# Designing a nanobody against a SiaC family protein

The target is a SiaC family regulatory phosphoprotein domain-containing protein from Cytophagales.

Target sequence: MRPLVYEQTRFSPRVIFDAGNGVFEMEGTLMLEDNKVFFQTINRWWRIYQQSPNPQTKIVCKLNYYTLATDNFLMQWLYVLKDIPNVELIWYYNPDDWEMQEYATTYQSNYSFVKLKEEKVR

Starting nanobody, numbered sequentially along the chain: QVQLVESGGGLVQVGGSLRLSCVVSGSEFDGVYIGWYRQAPGKRREMVADIFFPDIINYAGSVKGRFTISRDNAKKTSYLQMNNVKPEDTGVYYCRLGPKSRYWGQGTQVTVSS

Co-folded model of the target and the binder:
Amino acid sequence: MRPLVYEQTRFSPRVIFDAGNGVFEMEGTLMLEDNKVFFQTINRWWRIYQQSPNPQTKIVCKLNYYTLATDNFLMQWLYVLKDIPNVELIWYYNPDDWEMQEYATTYQSNYSFVKLKEEKVR
Amino acid sequence: QVQLVESGGGLVQVGGSLRLSCVVSGSEFDGVYIGWYRQAPGKRREMVADIFFPDIINYAGSVKGRFTISRDNAKKTSYLQMNNVKPEDTGVYYCRLGPKSRYWGQGTQVTVSS
Repeated sequence: MRPLVYEQTRFSPRVIFDAGNGVFEMEGTLMLEDNKVFFQTINRWWRIYQQSPNPQTKIVCKLNYYTLATDNFLMQWLYVLKDIPNVELIWYYNPDDWEMQEYATTYQSNYSFVKLKEEKVR
Repeated sequence: QVQLVESGGGLVQVGGSLRLSCVVSGSEFDGVYIGWYRQAPGKRREMVADIFFPDIINYAGSVKGRFTISRDNAKKTSYLQMNNVKPEDTGVYYCRLGPKSRYWGQGTQVTVSS
């Protein structure tokens, strides 16, 4: 399966989804004006990956976002991820983000494979 | 602009029933997280019920079996059916769109009288 790789920009995260090397990372800010293609590309990659997944899948995610469109994408993405055997999603969040406590409870209550961790304060 | 408008609040007797509505405009609705929260005087806002993608429904333990959350995608409306209400159900009820995005309604007051 070909890796999906995006370099980080001011408005889009760095993405590395590489099944051959077992690397699954997404980091940065997601504020694209037209984010439909970005979401469709990521969802398509994972739908293919889930057909022949690695024995273990550990995803590291560090996202900043504030839009409803991104919330909807994340919910759809998690719905795909839940069917992957031995999947784990480690989500790092800024401890100063008070909203994080609320959405941590929401995601973890629905999906036990999601683990939230605080980023270390610099 | 995204707007959420709650309605259907009012005075209800203990053991009675009430249906709340939340109409959403200016946003996609199908597949979107919808949550109902309440705030009693002097207390923090708490989750009552929500619908997580695609149709996973959760209830707070205090309302499970008494309240039912639903939505009508064609009308962009969520409903909270409140049955067998108790005095502790008194408060302002808010709907919420998205777990992080902070789209809240203005709230509707529910008062349970004995």

All structures and outcomes described here are computed predictions, and none has been measured.

## Design 1: L97D

The replacement L97D is predicted to be strongly deleterious relative to the starting nanobody. In the binder's CDR3, L97 packs against target L68. With aspartate there, no reliable complex emerges, plausibly because a charged carboxylate makes a poor partner for a hydrocarbon side chain.

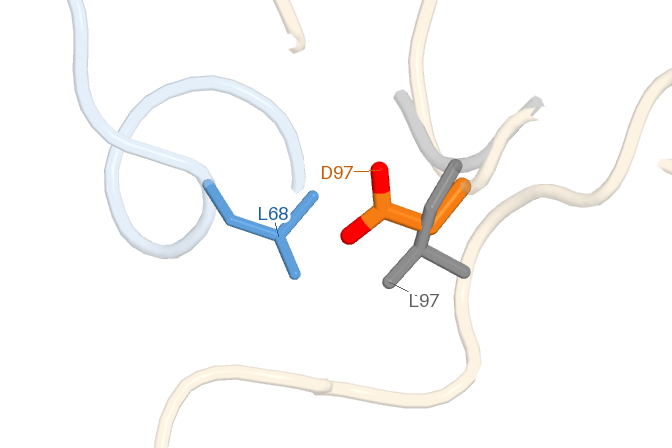
L97D superimposed on the earlier pose near target L68, with the old side chain in gray, the new one in orange and target residues in blue. The close-ups each come from a single predicted structure, whose polar contacts are dashed; the text goes by what most predictions agree on, which may be fewer bonds.

## Design 2: G98E

With G98E, computed binding drops sharply. This CDR3 glycine only grazes target L68 and D71, and the glutamate variant has no well-defined binding mode. Repulsion from D71 may contribute, but replacing glycine also adds bulk and restricts the backbone. The starting nanobody remains the current lead.

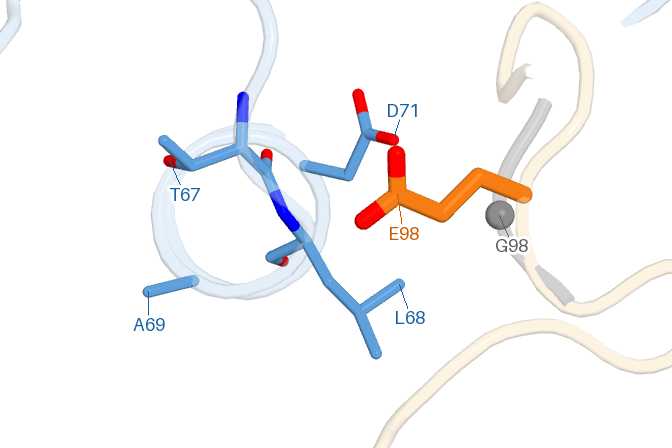
G98E superimposed on the earlier pose, with target T67, L68, A69 and D71.

## Design 3: Y33G

The Y33G variant is predicted to bind far more weakly than the current lead. In CDR1, the binder's Y33 rests against target M75 and T106. Glycine removes the whole side chain and the pose becomes uncertain, suggesting that the tyrosine fills an important space between these helical residues.

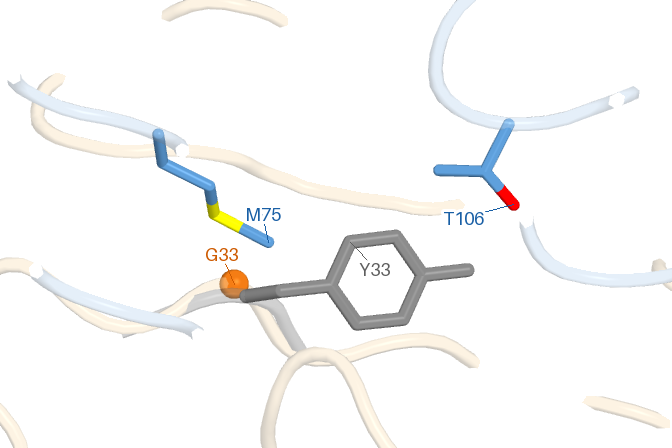
Y33G superimposed on the earlier pose, with target M75 and T106.

## Design 4: G98M

G98M is predicted to be highly deleterious. Methionine is uncharged and flexible, yet putting it beside target L68 and D71 leaves the nanobody without a dependable pose. Charge alone therefore cannot account for the behavior of this CDR3 position, and limited room is a likelier common cause.

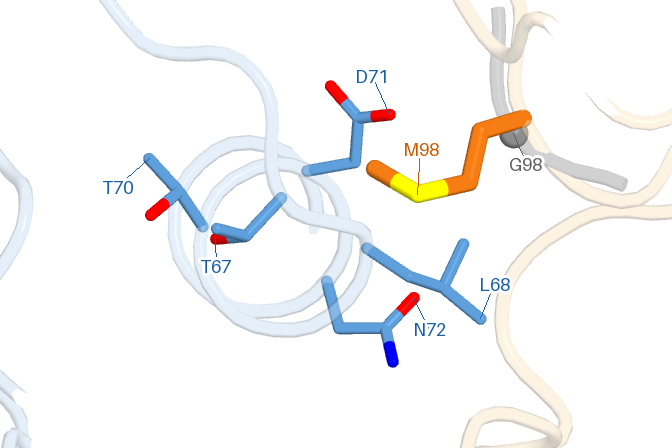
G98M superimposed on the earlier pose, with target T67, L68, T70, D71 and N72.

## Design 5: Y33F+R102W

Computed binding falls steeply with Y33F+R102W. The first replacement removes the hydroxyl from the CDR1 ring that meets target M75 and T106. The second removes the CDR3 arginine that forms a salt bridge with target E99. No convincing complex is found, and either replacement, or both, could be responsible.

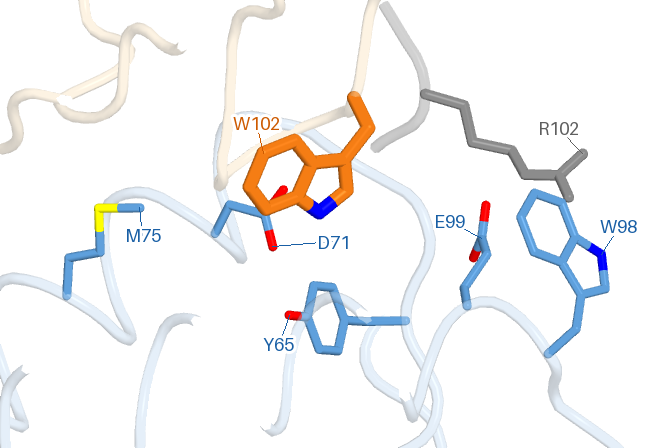
R102W superimposed on the earlier pose, with target Y65, D71, M75, W98 and E99.

## Design 6: G98L

The G98L nanobody is predicted to bind much more weakly. Leucine might seem a natural neighbor for target L68, but this variant also fails to settle on the target. Acidic, flexible nonpolar and branched side chains all fare alike here, suggesting that CDR3 needs glycine's small size or its backbone freedom.

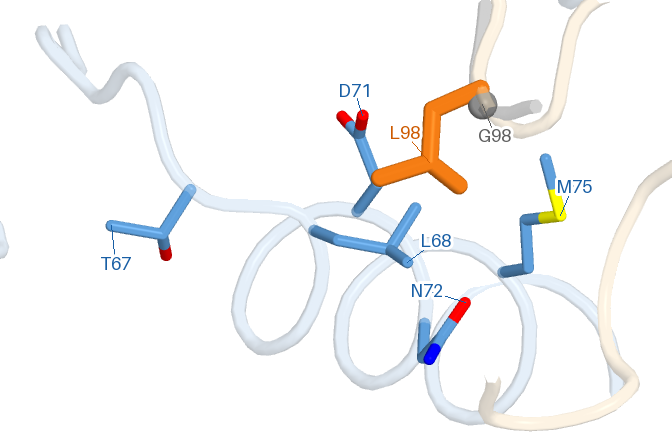
G98L superimposed on the earlier pose, with target T67, L68, D71, N72 and M75.

## Design 7: Y33R+F52N

Together, Y33R+F52N are predicted to be severely deleterious. In the current lead, binder Y33 covers target M75 and T106, while F52 in CDR2 spans M75, T106, Y107, N110 and Y111. Exchanging both rings for polar groups leaves no trustworthy pose. Lost nonpolar packing is a reasonable explanation, although the two effects cannot be separated here.

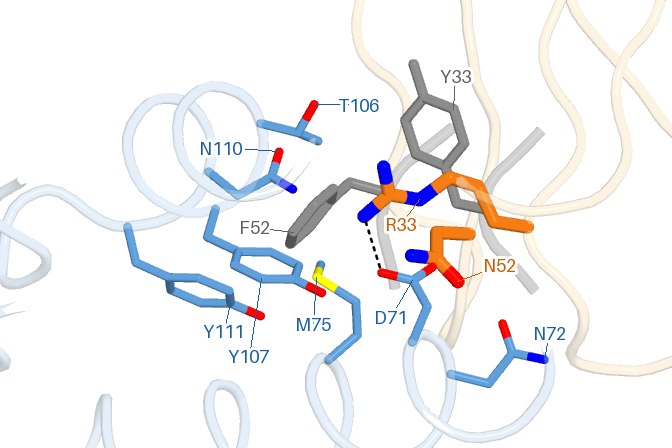
Y33R+F52N, with target D71, N72, M75, T106, Y107, N110 and Y111.

## Design 8: N58T

N58T sends computed binding far down. The binder's N58, in CDR2, makes a hydrogen bond to target N110, whereas the threonine variant cannot be placed with confidence. Threonine is polar too, but it is shorter and branches near the backbone, so it may be unable to reproduce the amide's geometry.

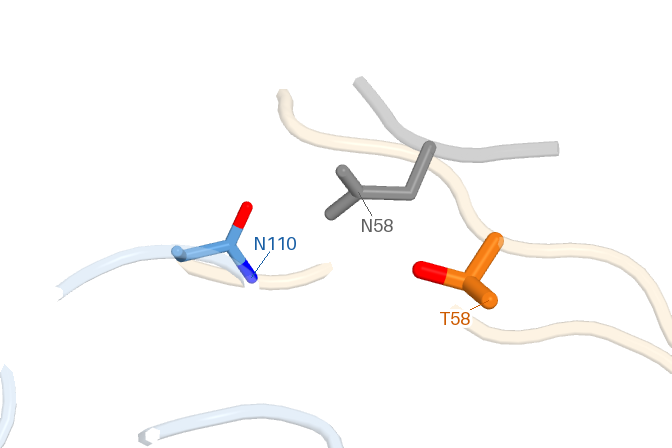
N58T, with target N110.

## Design 9: P99Y

A much weaker complex is predicted for P99Y. The binder's P99, in CDR3, nestles among target D71, M75, Y103, T106 and Y107. Tyrosine gives no reliable pose, perhaps because its large, rigid ring cannot fit this enclosed site. The starting nanobody is still the current lead.

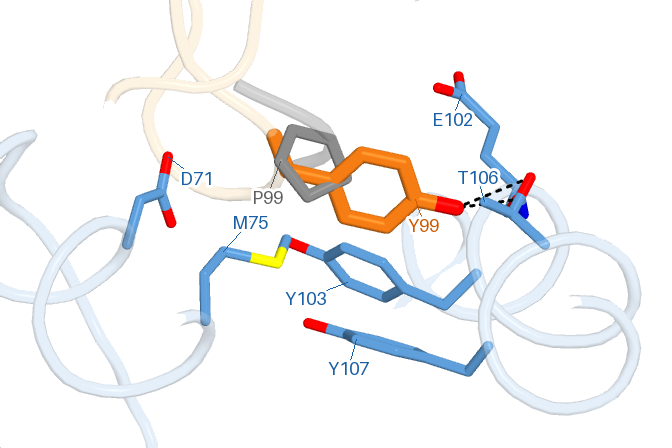
P99Y, with target D71, M75, E102, Y103, T106 and Y107.

## Design 10: P99L

P99L is predicted to be beneficial, and this design becomes the current lead. Leucine keeps the packing against target M75, T106 and Y107, gives up that against Y103, and adds a backbone hydrogen bond to D71. Unlike proline, it has a backbone NH to donate.

Nearby, the backbone of binder K100 also bonds to target D71, and binder S101 gains a hydrogen bond to the backbone of target Y66 and packs on T67. Binder V32 loses its packing with target L68. The benefit probably comes from a better seated CDR3 combined with a nonpolar side chain that fits.

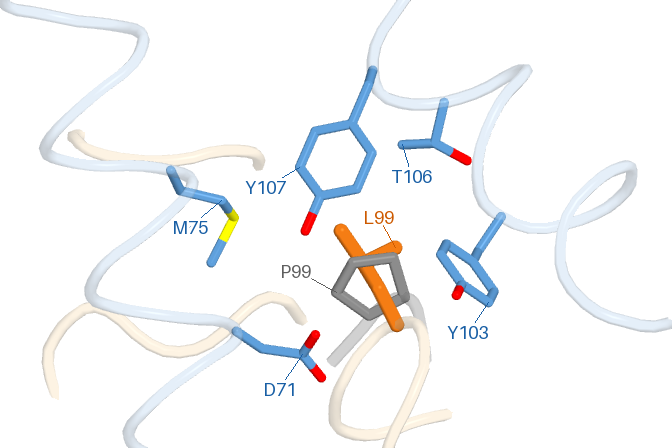
P99L, with target D71, M75, Y103, T106 and Y107.

## Design 11: I56L

The replacement I56L is predicted to be neutral. In CDR2, isoleucine only brushes target N110 and Y111. Leucine packs against Y111, and binder V32 regains target L68, but these additions bring no clear advantage. This position seems to accept either isomer, and the current lead keeps I56.

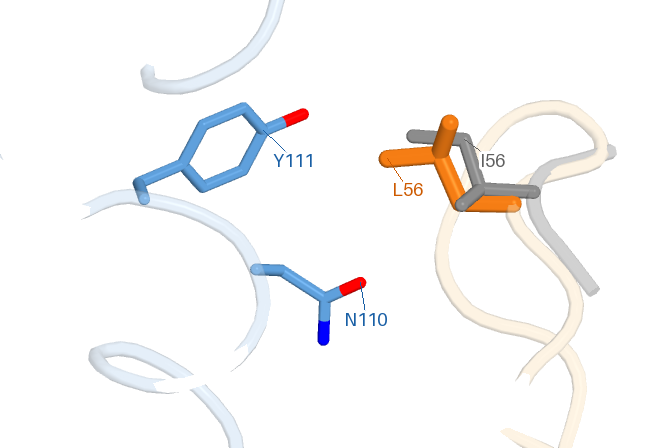
I56L, with target N110 and Y111.

## Design 12: L99K

With L99K, the nanobody is predicted to bind far more weakly. Lysine retains the backbone bond to target D71, packs on M75, Y103 and T106, and hydrogen bonds to T106, but it loses Y107. The cost of burying a charge in this largely nonpolar site may outweigh the new bond. L99 is retained.

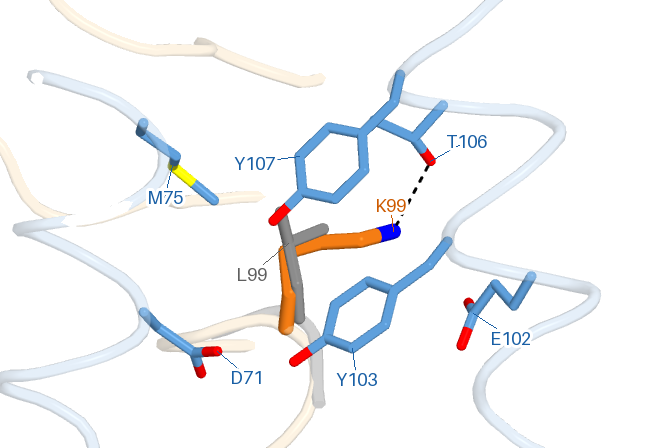
L99K, with target D71, M75, E102, Y103, T106 and Y107.

## Design 13: V32A+F53Y

Computed binding goes up greatly with V32A+F53Y, and both replacements join P99L in the current lead. In CDR1, valine packs against target N72, whereas alanine only skims N72 and M75. In CDR2, tyrosine meets the same target residues as phenylalanine: M75, Q76 and Y79. The binder's own Y103 loses its packing with target L68.

These contacts do not explain the gain. Alanine might relieve crowding, or the hydroxyl might suit the partly polar surroundings, but neither replacement is tested alone.

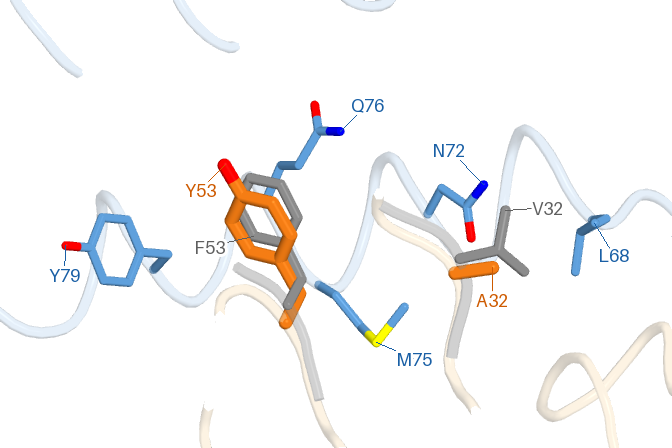
V32A+F53Y, with target L68, N72, M75, Q76 and Y79.

## Design 14: R102Y

R102Y is predicted to be deleterious relative to the new lead. The CDR3 arginine both packs against target E99 and forms a salt bridge with it, while tyrosine offers only a hydrogen bond. A neutral hydroxyl appears to be an incomplete substitute for a positive charge, so R102 stays.

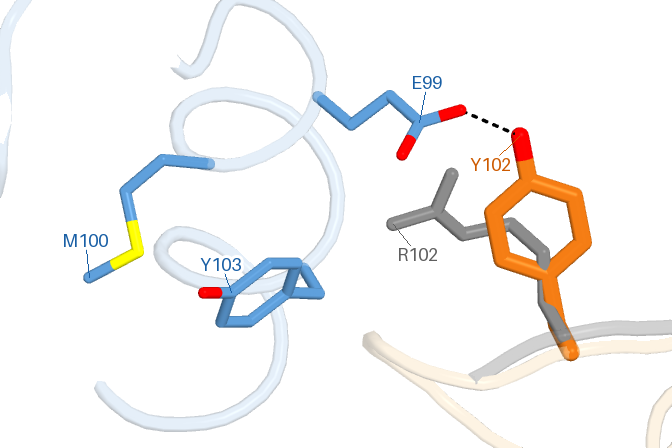
R102Y, with target E99, M100 and Y103.

## Design 15: L97F+K100L

The CDR3 pair L97F+K100L is predicted to bind much more weakly. Phenylalanine still packs on target L68. Leucine keeps the backbone bond to target D71, but gives up lysine's hydrogen bond to the Y65 backbone and its packing on Y65 and Y103, meeting target Y66, W91, M100 and Y107 instead.

Despite some new packing elsewhere, binder R96 loses its salt bridge to target E102, binder L99 leaves target T106, and binder S101 loses its bond to target Y66. The added nonpolar contact seems to cost the loop its polar anchors, though neither replacement can be blamed individually.

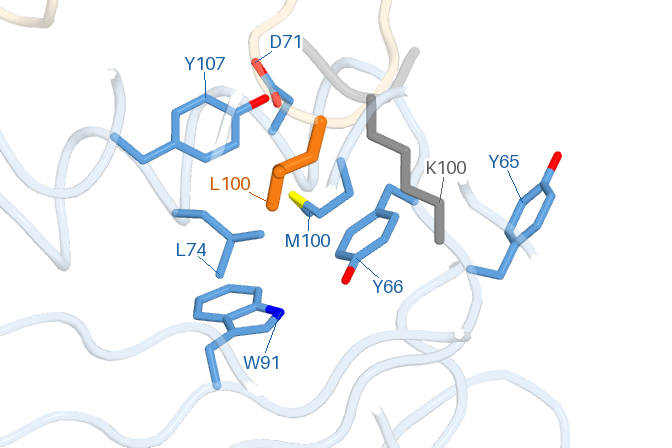
K100L, with target Y65, Y66, D71, L74, W91, M100 and Y107.

## Design 16: F52R

For F52R, computed binding goes down markedly. Arginine at this CDR2 position packs on target T106 and N110 and makes hydrogen bonds to S109, N110 and the T106 backbone. However, it abandons phenylalanine's packing with M75, Y107 and Y111. The new bonds apparently cannot make up for uncovering this nonpolar patch.

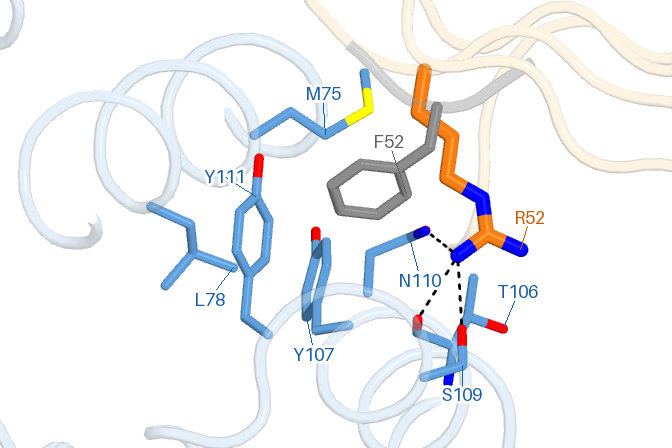
F52R, with target M75, L78, T106, Y107, S109, N110 and Y111.

## Design 17: Y33R

On its own, Y33R is predicted to be strongly deleterious. The CDR1 arginine still packs on target M75, forms a salt bridge with D71 and hydrogen bonds to T106. Meanwhile, binder L99 loses its backbone bond to D71 and its packing on T106 and Y107. Arginine seems to compete with CDR3 for the same target residues, so an attractive local salt bridge can still be a poor trade.

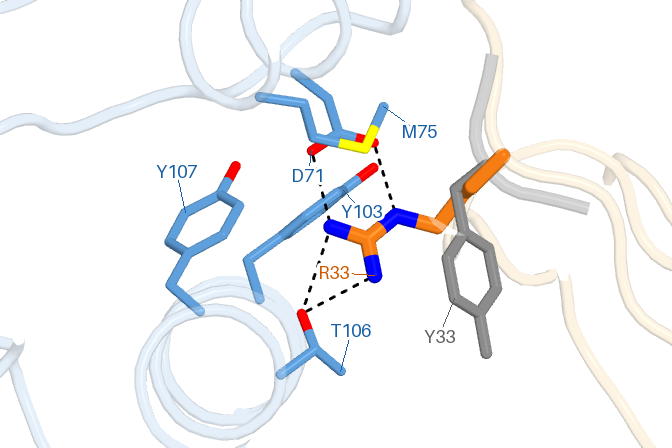
Y33R, with target D71, M75, Y103, T106 and Y107.

## Design 18: P54M+L97F

Far weaker binding is predicted for P54M+L97F. In CDR2, methionine packs on target Y79 as proline does, and binder D55 and I56 gain contacts with that tyrosine. In CDR3, phenylalanine has no consistent partner where leucine meets target L68, and binder R102 loses both its packing and its salt bridge with target E99. The CDR3 losses may outweigh the CDR2 gains, but the roles of the two replacements remain unresolved.

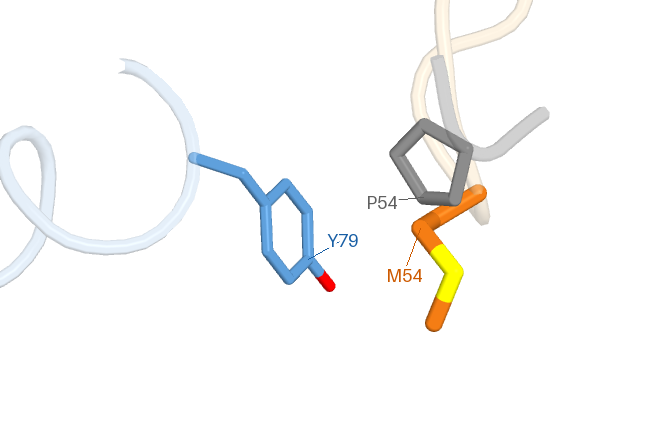
P54M, with target Y79.

## What the predictions favor

The best design overall is design 13, which carries V32A+F53Y+P99L. It has a confidently modelled interface and is predicted to bind far more tightly than the starting nanobody.

Final sequence: QVQLVESGGGLVQVGGSLRLSCVVSGSEFDGAYIGWYRQAPGKRREMVADIFYPDIINYAGSVKGRFTISRDNAKKTSYLQMNNVKPEDTGVYYCRLGLKSRYWGQGTQVTVSS

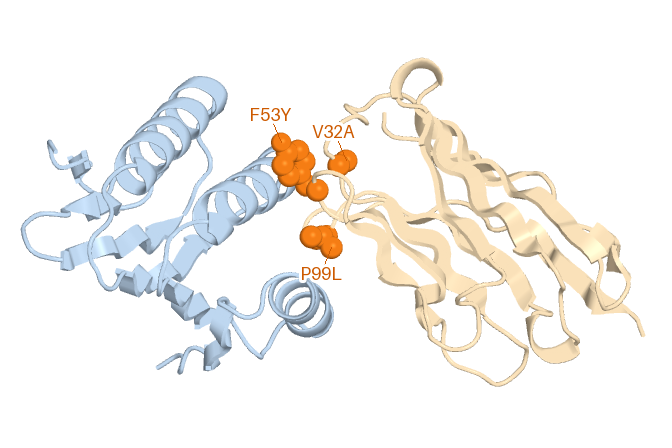
The whole final complex, with the target in pale blue, the binder in pale orange and side chains that differ from the start as orange spheres.

The predictions favor nonpolar coverage of the target's helical surface around M75, T106 and Y107. On the binder, this means aromatic rings at Y33 and F52 and a medium aliphatic side chain at 99, where leucine outperforms proline, tyrosine and lysine. Binder Y53 and P54 extend the coverage to target Y79, and L97 covers target L68. A32 and Y53 are favored as a pair, while position 56 accepts isoleucine or leucine.

Polar contacts appear to hold this core in place. The CDR3 backbone from L99 to S101 bonds to target D71, and binder K100 and S101 reach the backbone of target Y65 and Y66. Binder R96 and R102 supply positive charge for target E102 and E99, respectively, and binder N58 offers an amide to target N110.

The predictions argue against enlarging binder G98, shortening N58, stripping the ring from Y33 or neutralizing R102. They also disfavor charged side chains at binder positions 33, 52, 97 and 99, even where these create new hydrogen bonds or a salt bridge. Against this target, the favored side chains fill the nonpolar center while leaving CDR3's polar contacts intact.